# Mutating a minibinder against a Beijerinckiaceae acetyltransferase

The target is a GNAT family acetyltransferase from Beijerinckiaceae.

Target sequence: MAQHEAPNQKSNGQMRYRLGPRGADVAMLADLWVAAWQAVVPQIDFAARRSWLIRCVADIEAQGGTTVCAYDSEEDAAGFFLLDLNRAYLEQIAIAPPLFGSGLARLLIGEAQRLCPEGLTLDVNADNLRALRFYEKAGFQRGEAGINPASGLATWRMHWPSPV

Starting minibinder: SSLEERAREALKKVVKYMKETGKVSPAAIATLVKKFNKKIEEKSVDEEKLLEKLEEYLETGGDPDVLAEILRLLGIPVSRN

A model of the two together, with the target as the first chain:
């Protein structure tokens, strides 16, 4: 599920982050994920889903997927994505809430696109128009209507590169 | 057919349950109904299995895993987080 930052401030630069593999402790990424999703969808208790995320990372990586983090100058994780390489599917992306609108999501999506040069898919909540516009600017096109069965929310499957 | 009629009746009950409980958004319900009608009309779904899963969804009080199976039968993209 790919939700992303609300744009609300100017970024004065890019490439203030180092992209690299996650550290040994998935718990820090789970905490970041909880904070990010709680900020975007406050009506859902993402803290209760923390263990689900930890299992999701393990399962995707066991199937050959990868977790890539963006580290700031202090080497703290500012965001990450979980990529299912076999399906070329962006399973998760999360940005630390103070960094919403900073351009970090664009950096992470660019890395996922480089790792999946033959194509990449993801799902976005259909009511998240800002995320939809963001992914369209990044070269994705809205495809099939879908459903998240756990939340009951409508989604759009997005495809990159856009078919003609 | 009788199986088709029973599947349609089961869908009506599922939609009513979704609306009453708010577990599934109106936009998602619309997608579900549209795809159901298309698959039934084209005869491109296992109607017996679909009926079985629609009834199971009601029996389980809206189990998300059962809903995921219904979505897969209907060719609706499933996403989770």
């Amino acid at each position: 599920m790919a939700q992303h930052e609300a744009p609300n401030q100017k970024s004065n630069g890019q490439m203030r982050y180092r992209l690299g593999p996650r550290g040994a402790d998935v718990a820090m990424l789970a905490d970041l994920w909880v904070a990010a999703w709680q900020a975007v969808v406050p009506q859902i208790d993402f803290a209760a889903r923390r263990s689900w995320l930890i299992r999701c990372v393990a399962d995707i990586e066991a199937q050959g997927g990868t977790t890539v983090c963006a580290y700031d100058s202090e080497e703290d994780a500012a965001g990450f994505f979980l990529l299912d390489l076999n399906r070329a599917y962006l399973e998760q992306i999360a940005i630390a809430p103070p960094l919403f609108g900073s351009g970090l999501a664009r950096l992470l999506i660019g890395e996922a696109q480089r790792l999946c040069p033959e194509g990449l898919t993801l799902d976005v909540n259909a009511d998240n128009l800002r995320a939809l516009r963001f992914y369209e600017k990044a070269g994705f096109q809205r495809g099939e209507a879908g459903i998240n069965p756990a939340s009951g929310l409508a989604t759009w499957r997005m495809h990159w590169p856009s078919p003609v | 057919s009788s199986l088709e009629e029973r599947a349609r009746e089961a869908l009506k009950k599922v939609v009513k349950y979704m609306k009453e409980t708010g577990k599934v958004s109106p936009a998602a319900i619309a997608t579900l109904v549209k795809k159901f009608n298309k698959k039934i009309e084209e005869k491109s779904v296992d109607e017996e299995k679909l009926l079985e899963k629609l009834e199971e969804y009601l029996e389980t009080g809206g189990d998300p895993d059962v809903l995921a199976e219904i979505l897969r039968l209907l060719g609706i993209p499933v996403s989770r987080n």

All structures and outcomes here come from computational prediction, and none has been checked by experiment.

## 1. Leu71 to Phe

Changing Leu71 to Phe, in the binder's fourth helix, is predicted to make binding much worse. The leucine rests against the target's Ile147 and Pro149, while the phenylalanine keeps only Ile147. Nearby contacts shuffle, and binder Val24 and Ile76 lose their hold on target Gly152 and Ile147, respectively. A rigid ring probably fits this spot less well than leucine does.

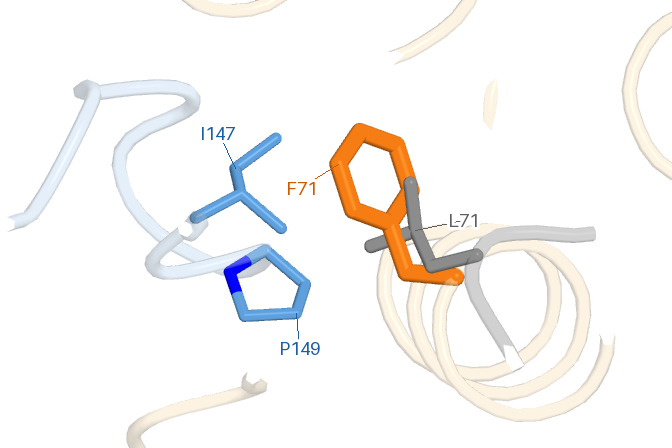
Binder Leu71 to Phe beside target Ile147 and Pro149, with the old side chain gray, the new one orange and target residues blue. Only one of the repeated predictions is pictured each time, with dashes for its possible hydrogen bonds; the description keeps to bonds found in a majority of the models.

## 2. Ser25 to Ile and Pro64 to Leu

With Ser25 to Ile in a binder loop and Pro64 to Leu in the fourth helix, computed binding goes down sharply. Ser25 hydrogen-bonds to target Gly152 through both its backbone and its hydroxyl. Isoleucine keeps the backbone bond and touches target Leu153, but has no hydroxyl to offer. Leu64 meets target Ala150 just as proline does. The lost hydrogen bond is a plausible cause, though the two mutations cannot be separated here.

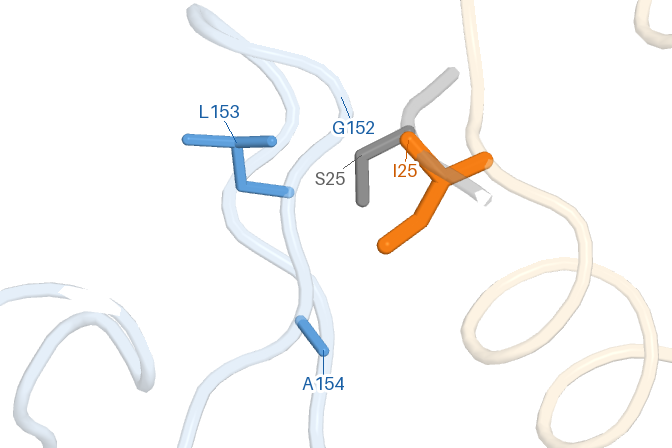
Binder Ser25 to Ile near target Gly152, Leu153 and Ala154.

## 3. Pro77 to Ser and Arg80 to Glu

Pro77 to Ser and Arg80 to Glu, both in the binder's C-terminal tail, come out behind in the prediction. Pro77 lies against target Glu144, Ala145, Gly146 and Arg157. Serine gives up that packing and retains only the backbone hydrogen bond to target Ile147. Arg80 grazes target Trp52, Gln92 and Asn148, whereas glutamate finds no lasting partner. Either the smaller surface at 77 or the reversed charge at 80 could contribute.

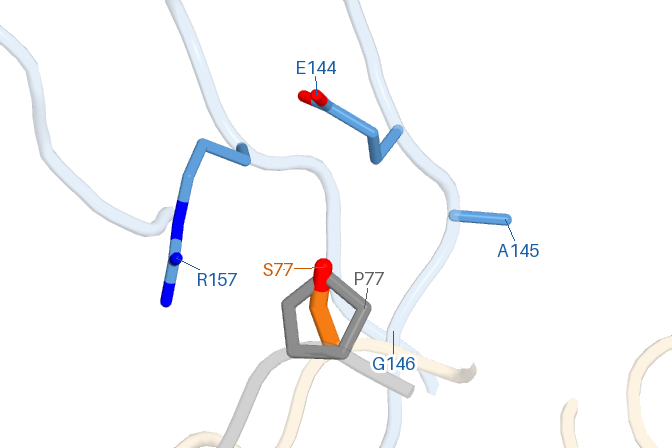
Binder Pro77 to Ser with target Glu144, Ala145, Gly146 and Arg157.

## 4. Ala28 to Met

Ala28 to Met, in the binder's second helix, is expected to hurt badly. The alanine's methyl group nestles against target Ile147 and Ala154. With methionine, the binder cannot be placed reliably on the target, so there are no new contacts to interpret. The helix probably sits too close to these strands to admit a long side chain.

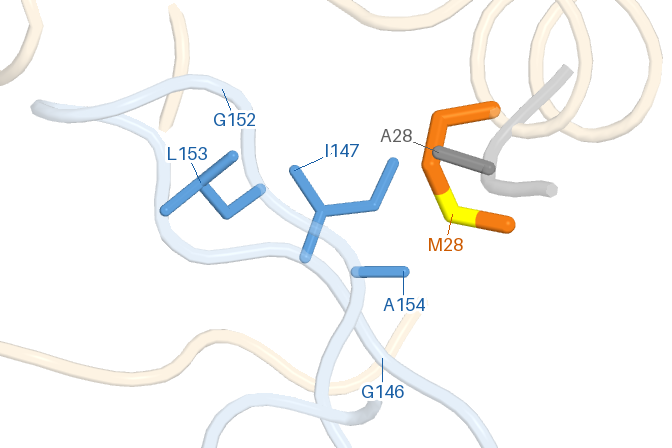
Binder Ala28 to Met near target Ile147, Gly152 and Ala154.

## 5. Ala28 to Thr and Arg80 to Asn

The mutant combining Ala28 to Thr with Arg80 to Asn underperforms in silico by a wide margin. Threonine still touches target Ile147, but trades the packing against Ala154 for hydrogen bonds to the target backbone at Gly152 and Ala154. Asn80 settles against target Trp52. Meanwhile, binder Ser25 loses its side-chain bond to target Gly152, and binder Asn81 loses its bond to target Asn148. The new hydrogen bonds may simply come at the expense of existing ones, but neither mutation can be blamed alone.

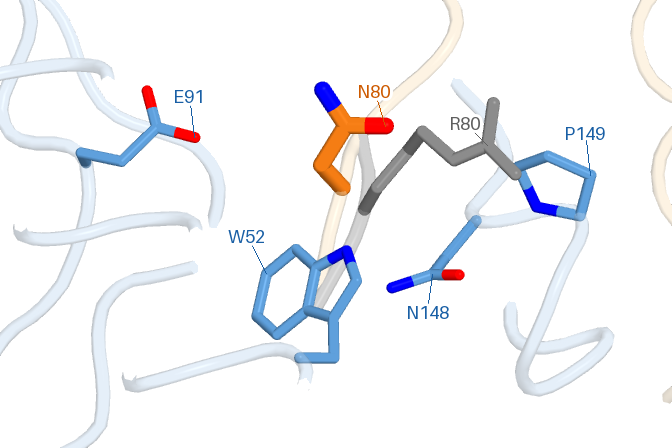
Binder Arg80 to Asn among target Trp52, Glu91, Asn148 and Pro149.

## 6. Pro64 to Leu and Asn81 to Tyr

With Pro64 to Leu and Asn81 to Tyr, the binder is predicted to bind better. This becomes the best design so far, and both mutations carry forward.

Asn81, the binder's last residue, hydrogen-bonds through its backbone to target Arg49 and through its side chain to target Asn148. Tyrosine keeps the Arg49 bond and reaches into a pocket formed by target Trp33, Trp37, Ile44, Phe46, Asn148, Ala150 and Ser151. Its side chain now hydrogen-bonds to Ser151. An aromatic ring with a polar tip seems well suited to a largely hydrophobic pocket with a polar edge.

Leu64 keeps the contact with target Ala150, while binder Ala68 loosens from target Pro149. The contacts point toward tyrosine as the useful mutation, although this pair does not isolate it.

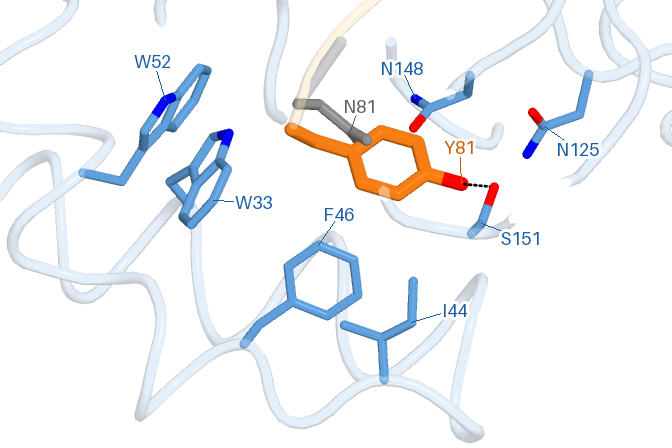
Binder Asn81 to Tyr among target Trp33, Ile44, Phe46, Asn148 and Ser151.

## 7. Lys23 to Phe and Ala28 to Gly

Lys23 to Phe, in a binder loop, together with Ala28 to Gly falls far behind the best design so far in the prediction. Phenylalanine makes firmer contact with target Ser151 and Gly152 than lysine does. Glycine, however, only skims target Ile147 and Ala154, and binder Ser79 loses its backbone bond to Ile147. Removing the methyl group could leave a gap and destabilize the helix, though Phe23 may share the blame.

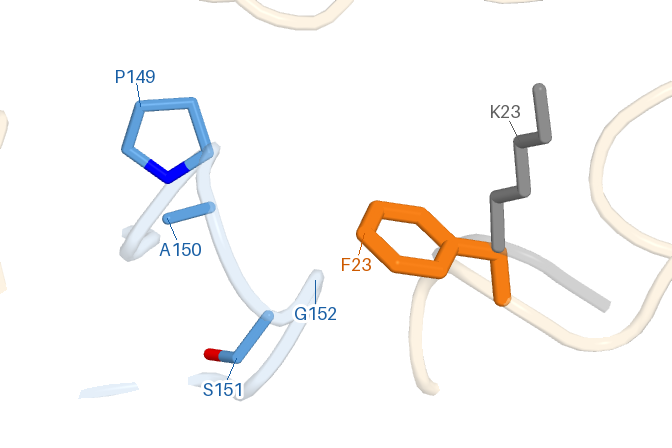
Binder Lys23 to Phe beside target Pro149, Ala150, Ser151 and Gly152.

## 8. Leu71 to Arg

Computed binding drops steeply when Leu71 goes to Arg. The leucine covers target Ile147 and Pro149, and the arginine mutant has no dependable predicted placement. Burying a charge against those nonpolar residues is likely to be costly. Together with the phenylalanine result, this suggests that both shape and hydrophobicity matter here.

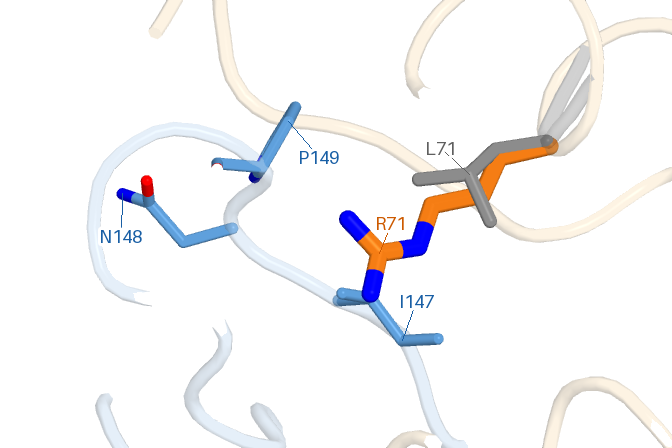
Binder Leu71 to Arg, overlaid on the earlier design's pose, near target Ile147, Asn148 and Pro149.

## 9. Leu67 to Gln

Leu67 to Gln, one helical turn from binder Leu71, is predicted to bind much worse. Leucine presses against target Pro149, whereas glutamine only brushes Pro149 and Ile147. Binder Leu64 also loses target Ala150. A polar amide is probably a poor partner for the proline ring, and the neighboring contact seems to suffer with it.

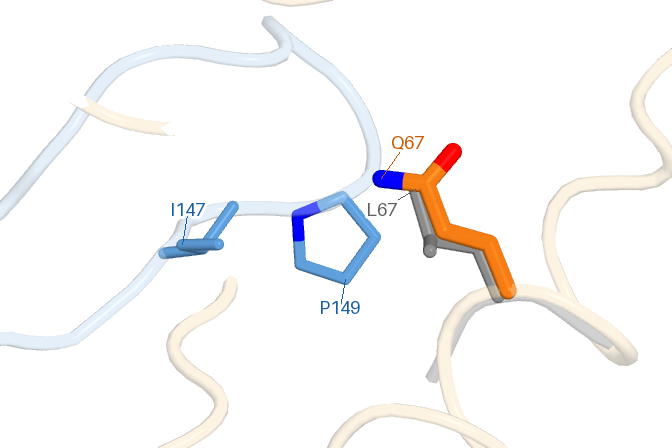
Binder Leu67 to Gln beside target Ile147 and Pro149.

## 10. Pro77 to Val

Pro77 to Val underperforms heavily in silico. Valine preserves the backbone bond to target Ile147 and the contacts with Gly146 and Arg157, but loses Glu144 and Ala145. Binder Thr31 also parts from target Ala145, while binder Ser79 gains a hydrogen bond to target Thr155. Since valine is similar in size, proline's advantage may lie in its ring shape and the way it restrains the tail.

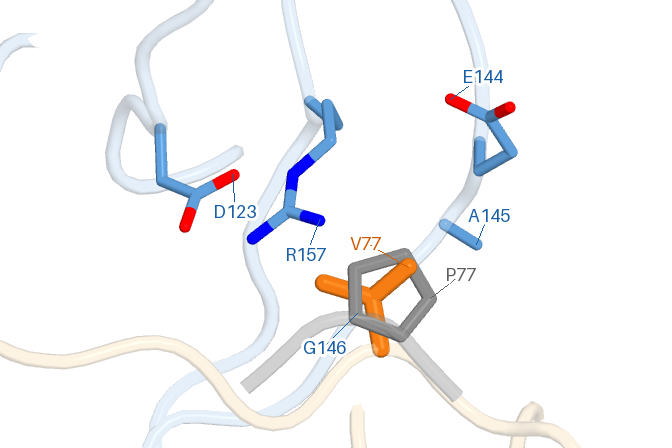
Binder Pro77 to Val near target Glu144, Ala145, Gly146 and Arg157.

## 11. Lys23 to Tyr and Arg80 to Val

Pairing Lys23 to Tyr with Arg80 to Val is expected to hurt a great deal. Tyr23, like lysine, has only glancing contact with target Ser151 and Gly152. In the best design so far, Arg80 is well engaged: it leans on target Trp52, forms a salt bridge with Glu91 and hydrogen-bonds through its backbone to Gln92. Valine keeps the Trp52 and Gln92 interactions and adds target Pro149, but cannot pair with the glutamate. That lost charge pair is the likeliest explanation, though it is not tested alone.

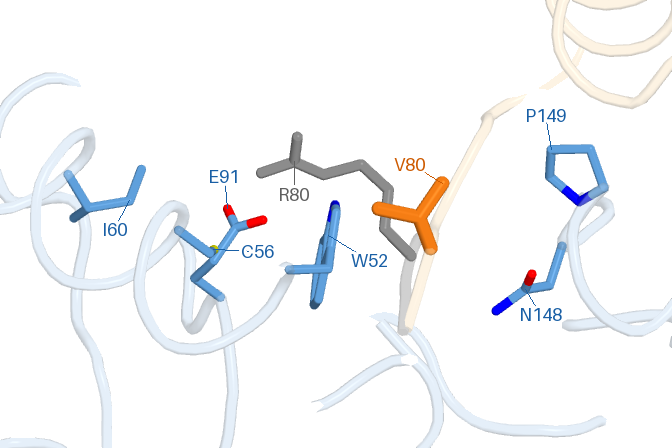
Binder Arg80 to Val among target Trp52, Glu91, Asn148 and Pro149.

## 12. Ala68 to Phe and Pro77 to Val

For Ala68 to Phe plus Pro77 to Val, computed binding goes a long way down. Ala68, in the binder's fourth helix, lies at the fringe of target Pro149, and the larger phenylalanine makes no consistent target contact. Val77 keeps target Glu144 this time but again loses Ala145. Valine alone already causes a large predicted loss, so this mutant says little about Phe68 except that it offers no rescue.

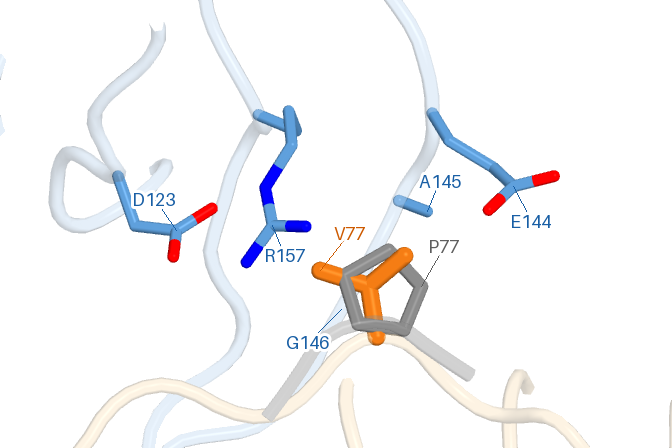
Binder Pro77 to Val, from the double mutant, with target Glu144, Ala145, Gly146 and Arg157.

## 13. Leu64 to Met

Leu64 to Met outperforms the best design so far in silico and takes its place. Leucine touches only target Ala150, while methionine reaches both Ala150 and Pro149. Binder Ala68 also regains its contact with Pro149. The flexible, unbranched side chain probably follows this target loop more closely and lets the helix settle against it. Met64 carries forward alongside Tyr81.

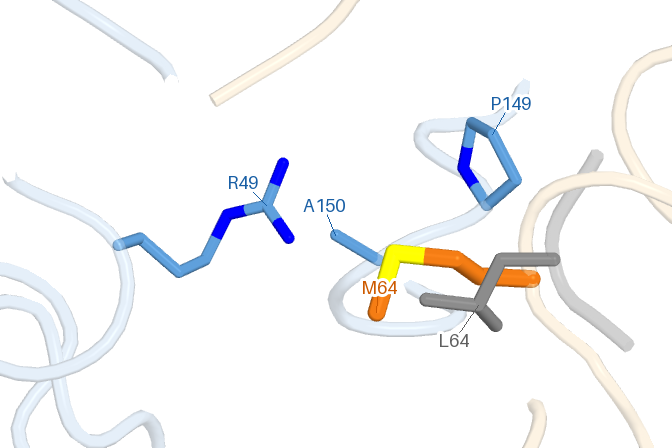
Binder Leu64 to Met near target Arg49, Pro149 and Ala150.

## 14. Pro77 to Phe

With Pro77 to Phe, the design is predicted to bind far worse. Phenylalanine retains target Glu144, Arg157 and the backbone bond to Ile147, but loses Ala145 and Gly146. Further along the tail, binder Arg80 loses its salt bridge to target Glu91, and binder Tyr81 loses target Ala150. A new salt bridge from binder Lys35 to target Glu144 does not make up the difference. Every replacement tried at 77 loses Ala145, which suggests that proline fits this strand particularly well.

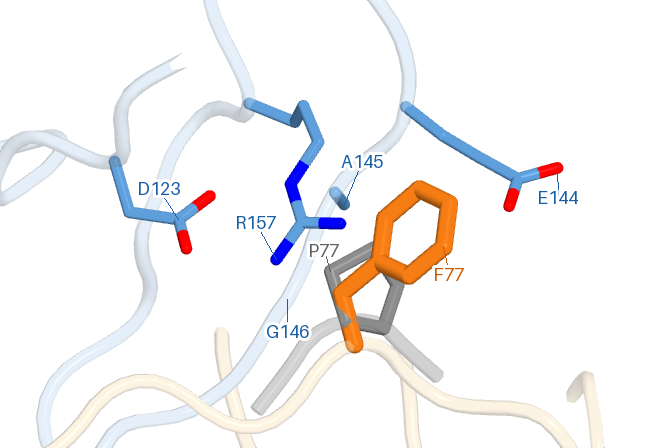
Binder Pro77 to Phe beside target Glu144, Ala145, Gly146 and Arg157.

## 15. Tyr81 to Asn

Tyr81 to Asn, which restores the starting residue, comes out far behind in the prediction. Asparagine keeps the backbone bond to target Arg49 and recovers the bond to Asn148. It gives up the contacts with target Trp33, Trp37, Ile44 and Phe46, as well as the Ser151 bond. Binder Met64 also slips off target Pro149. This single mutation isolates the tyrosine's contribution and supports the idea that filling the pocket matters.

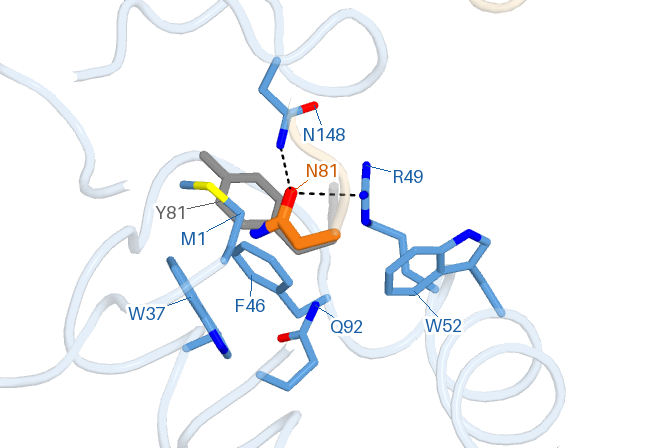
Binder Tyr81 to Asn near target Trp37, Phe46, Arg49 and Asn148.

## 16. Met64 to Trp

Met64 to Trp is expected to hurt severely. Tryptophan touches the same target residues as methionine, Pro149 and Ala150, so the local contacts do not explain the result. The losses appear in the binder's tail: Arg80 drops its backbone bond to target Gln92, and Tyr81 loses target Trp33 and its bond to Arg49. The bulky ring may shift the binder enough to unseat the tail.

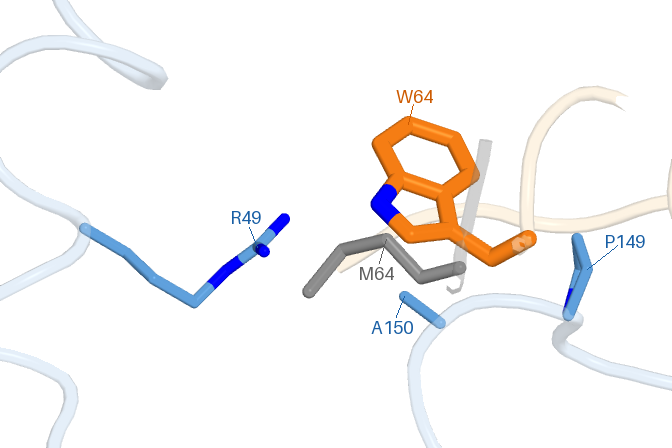
Binder Met64 to Trp near target Arg49, Pro149 and Ala150.

## 17. Val78 to Ser and Tyr81 to Gln

Val78 to Ser with Tyr81 to Gln sends computed binding sharply down. Ser78, in the binder's tail, still touches target Pro149 as valine does. Gln81 keeps only target Trp37 and the backbone bond to Arg49. Binder Met64 loses Pro149, and binder Ser79 loses its backbone bond to target Ile147. As with asparagine, a poorly filled pocket could account for the drop, leaving the effect of Ser78 unresolved.

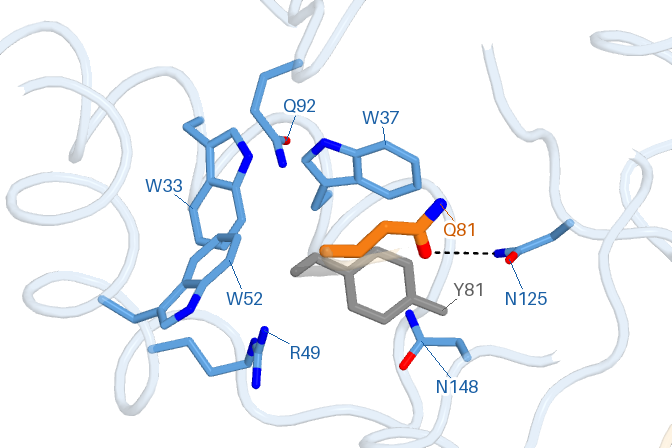
Binder Tyr81 to Gln among target Trp33, Trp37, Arg49 and Asn148.

## What the predictions favor for this target

The best design overall comes from mutant 13 and differs from the start by Pro64 to Met and Asn81 to Tyr. It has a confidently modelled interface and is predicted to bind much better than the starting design.

Final sequence: SSLEERAREALKKVVKYMKETGKVSPAAIATLVKKFNKKIEEKSVDEEKLLEKLEEYLETGGDMDVLAEILRLLGIPVSRY

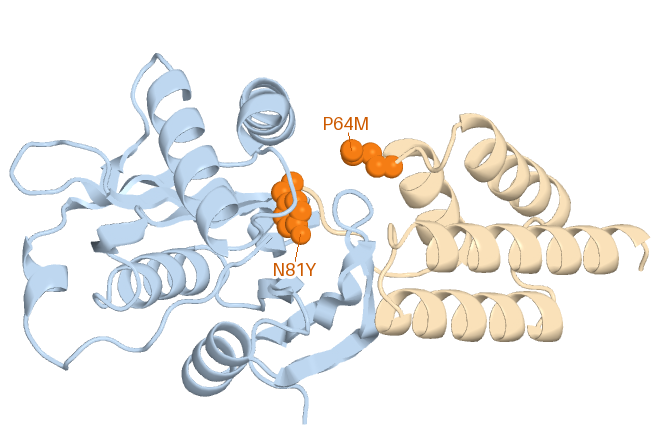
The final complex, with the target pale blue, the binder pale orange and side chains that differ from the start as orange spheres.

The predictions favor a binder whose tail runs along the target strand and ends in the aromatic pocket. Binder Pro77 and Ser79 make backbone bonds to target Ile147, with proline preferred to the other residues tried at 77. Tyr81 fills the pocket around target Trp33, Trp37, Ile44 and Phe46 and bonds to Ser151. Arg80 supplies a positive charge for target Glu91, though it is only ever mutated alongside another residue.

Around target Ile147, Pro149 and Ala150, the preference is for medium-sized nonpolar side chains: Met at binder position 64 and Leu at 67 and 71. Alanine appears to suit the tight space at binder position 28, and Ser25 offers a hydroxyl to the backbone of target Gly152, although that too is not tested alone.

The predictions argue against large rings at binder positions 64, 71 and 77, polar or charged groups at 67 and 71, a long side chain at 28, and amides in place of Tyr81. A new contact is not enough by itself, since several mutants that gain one lose others and come out behind in the prediction.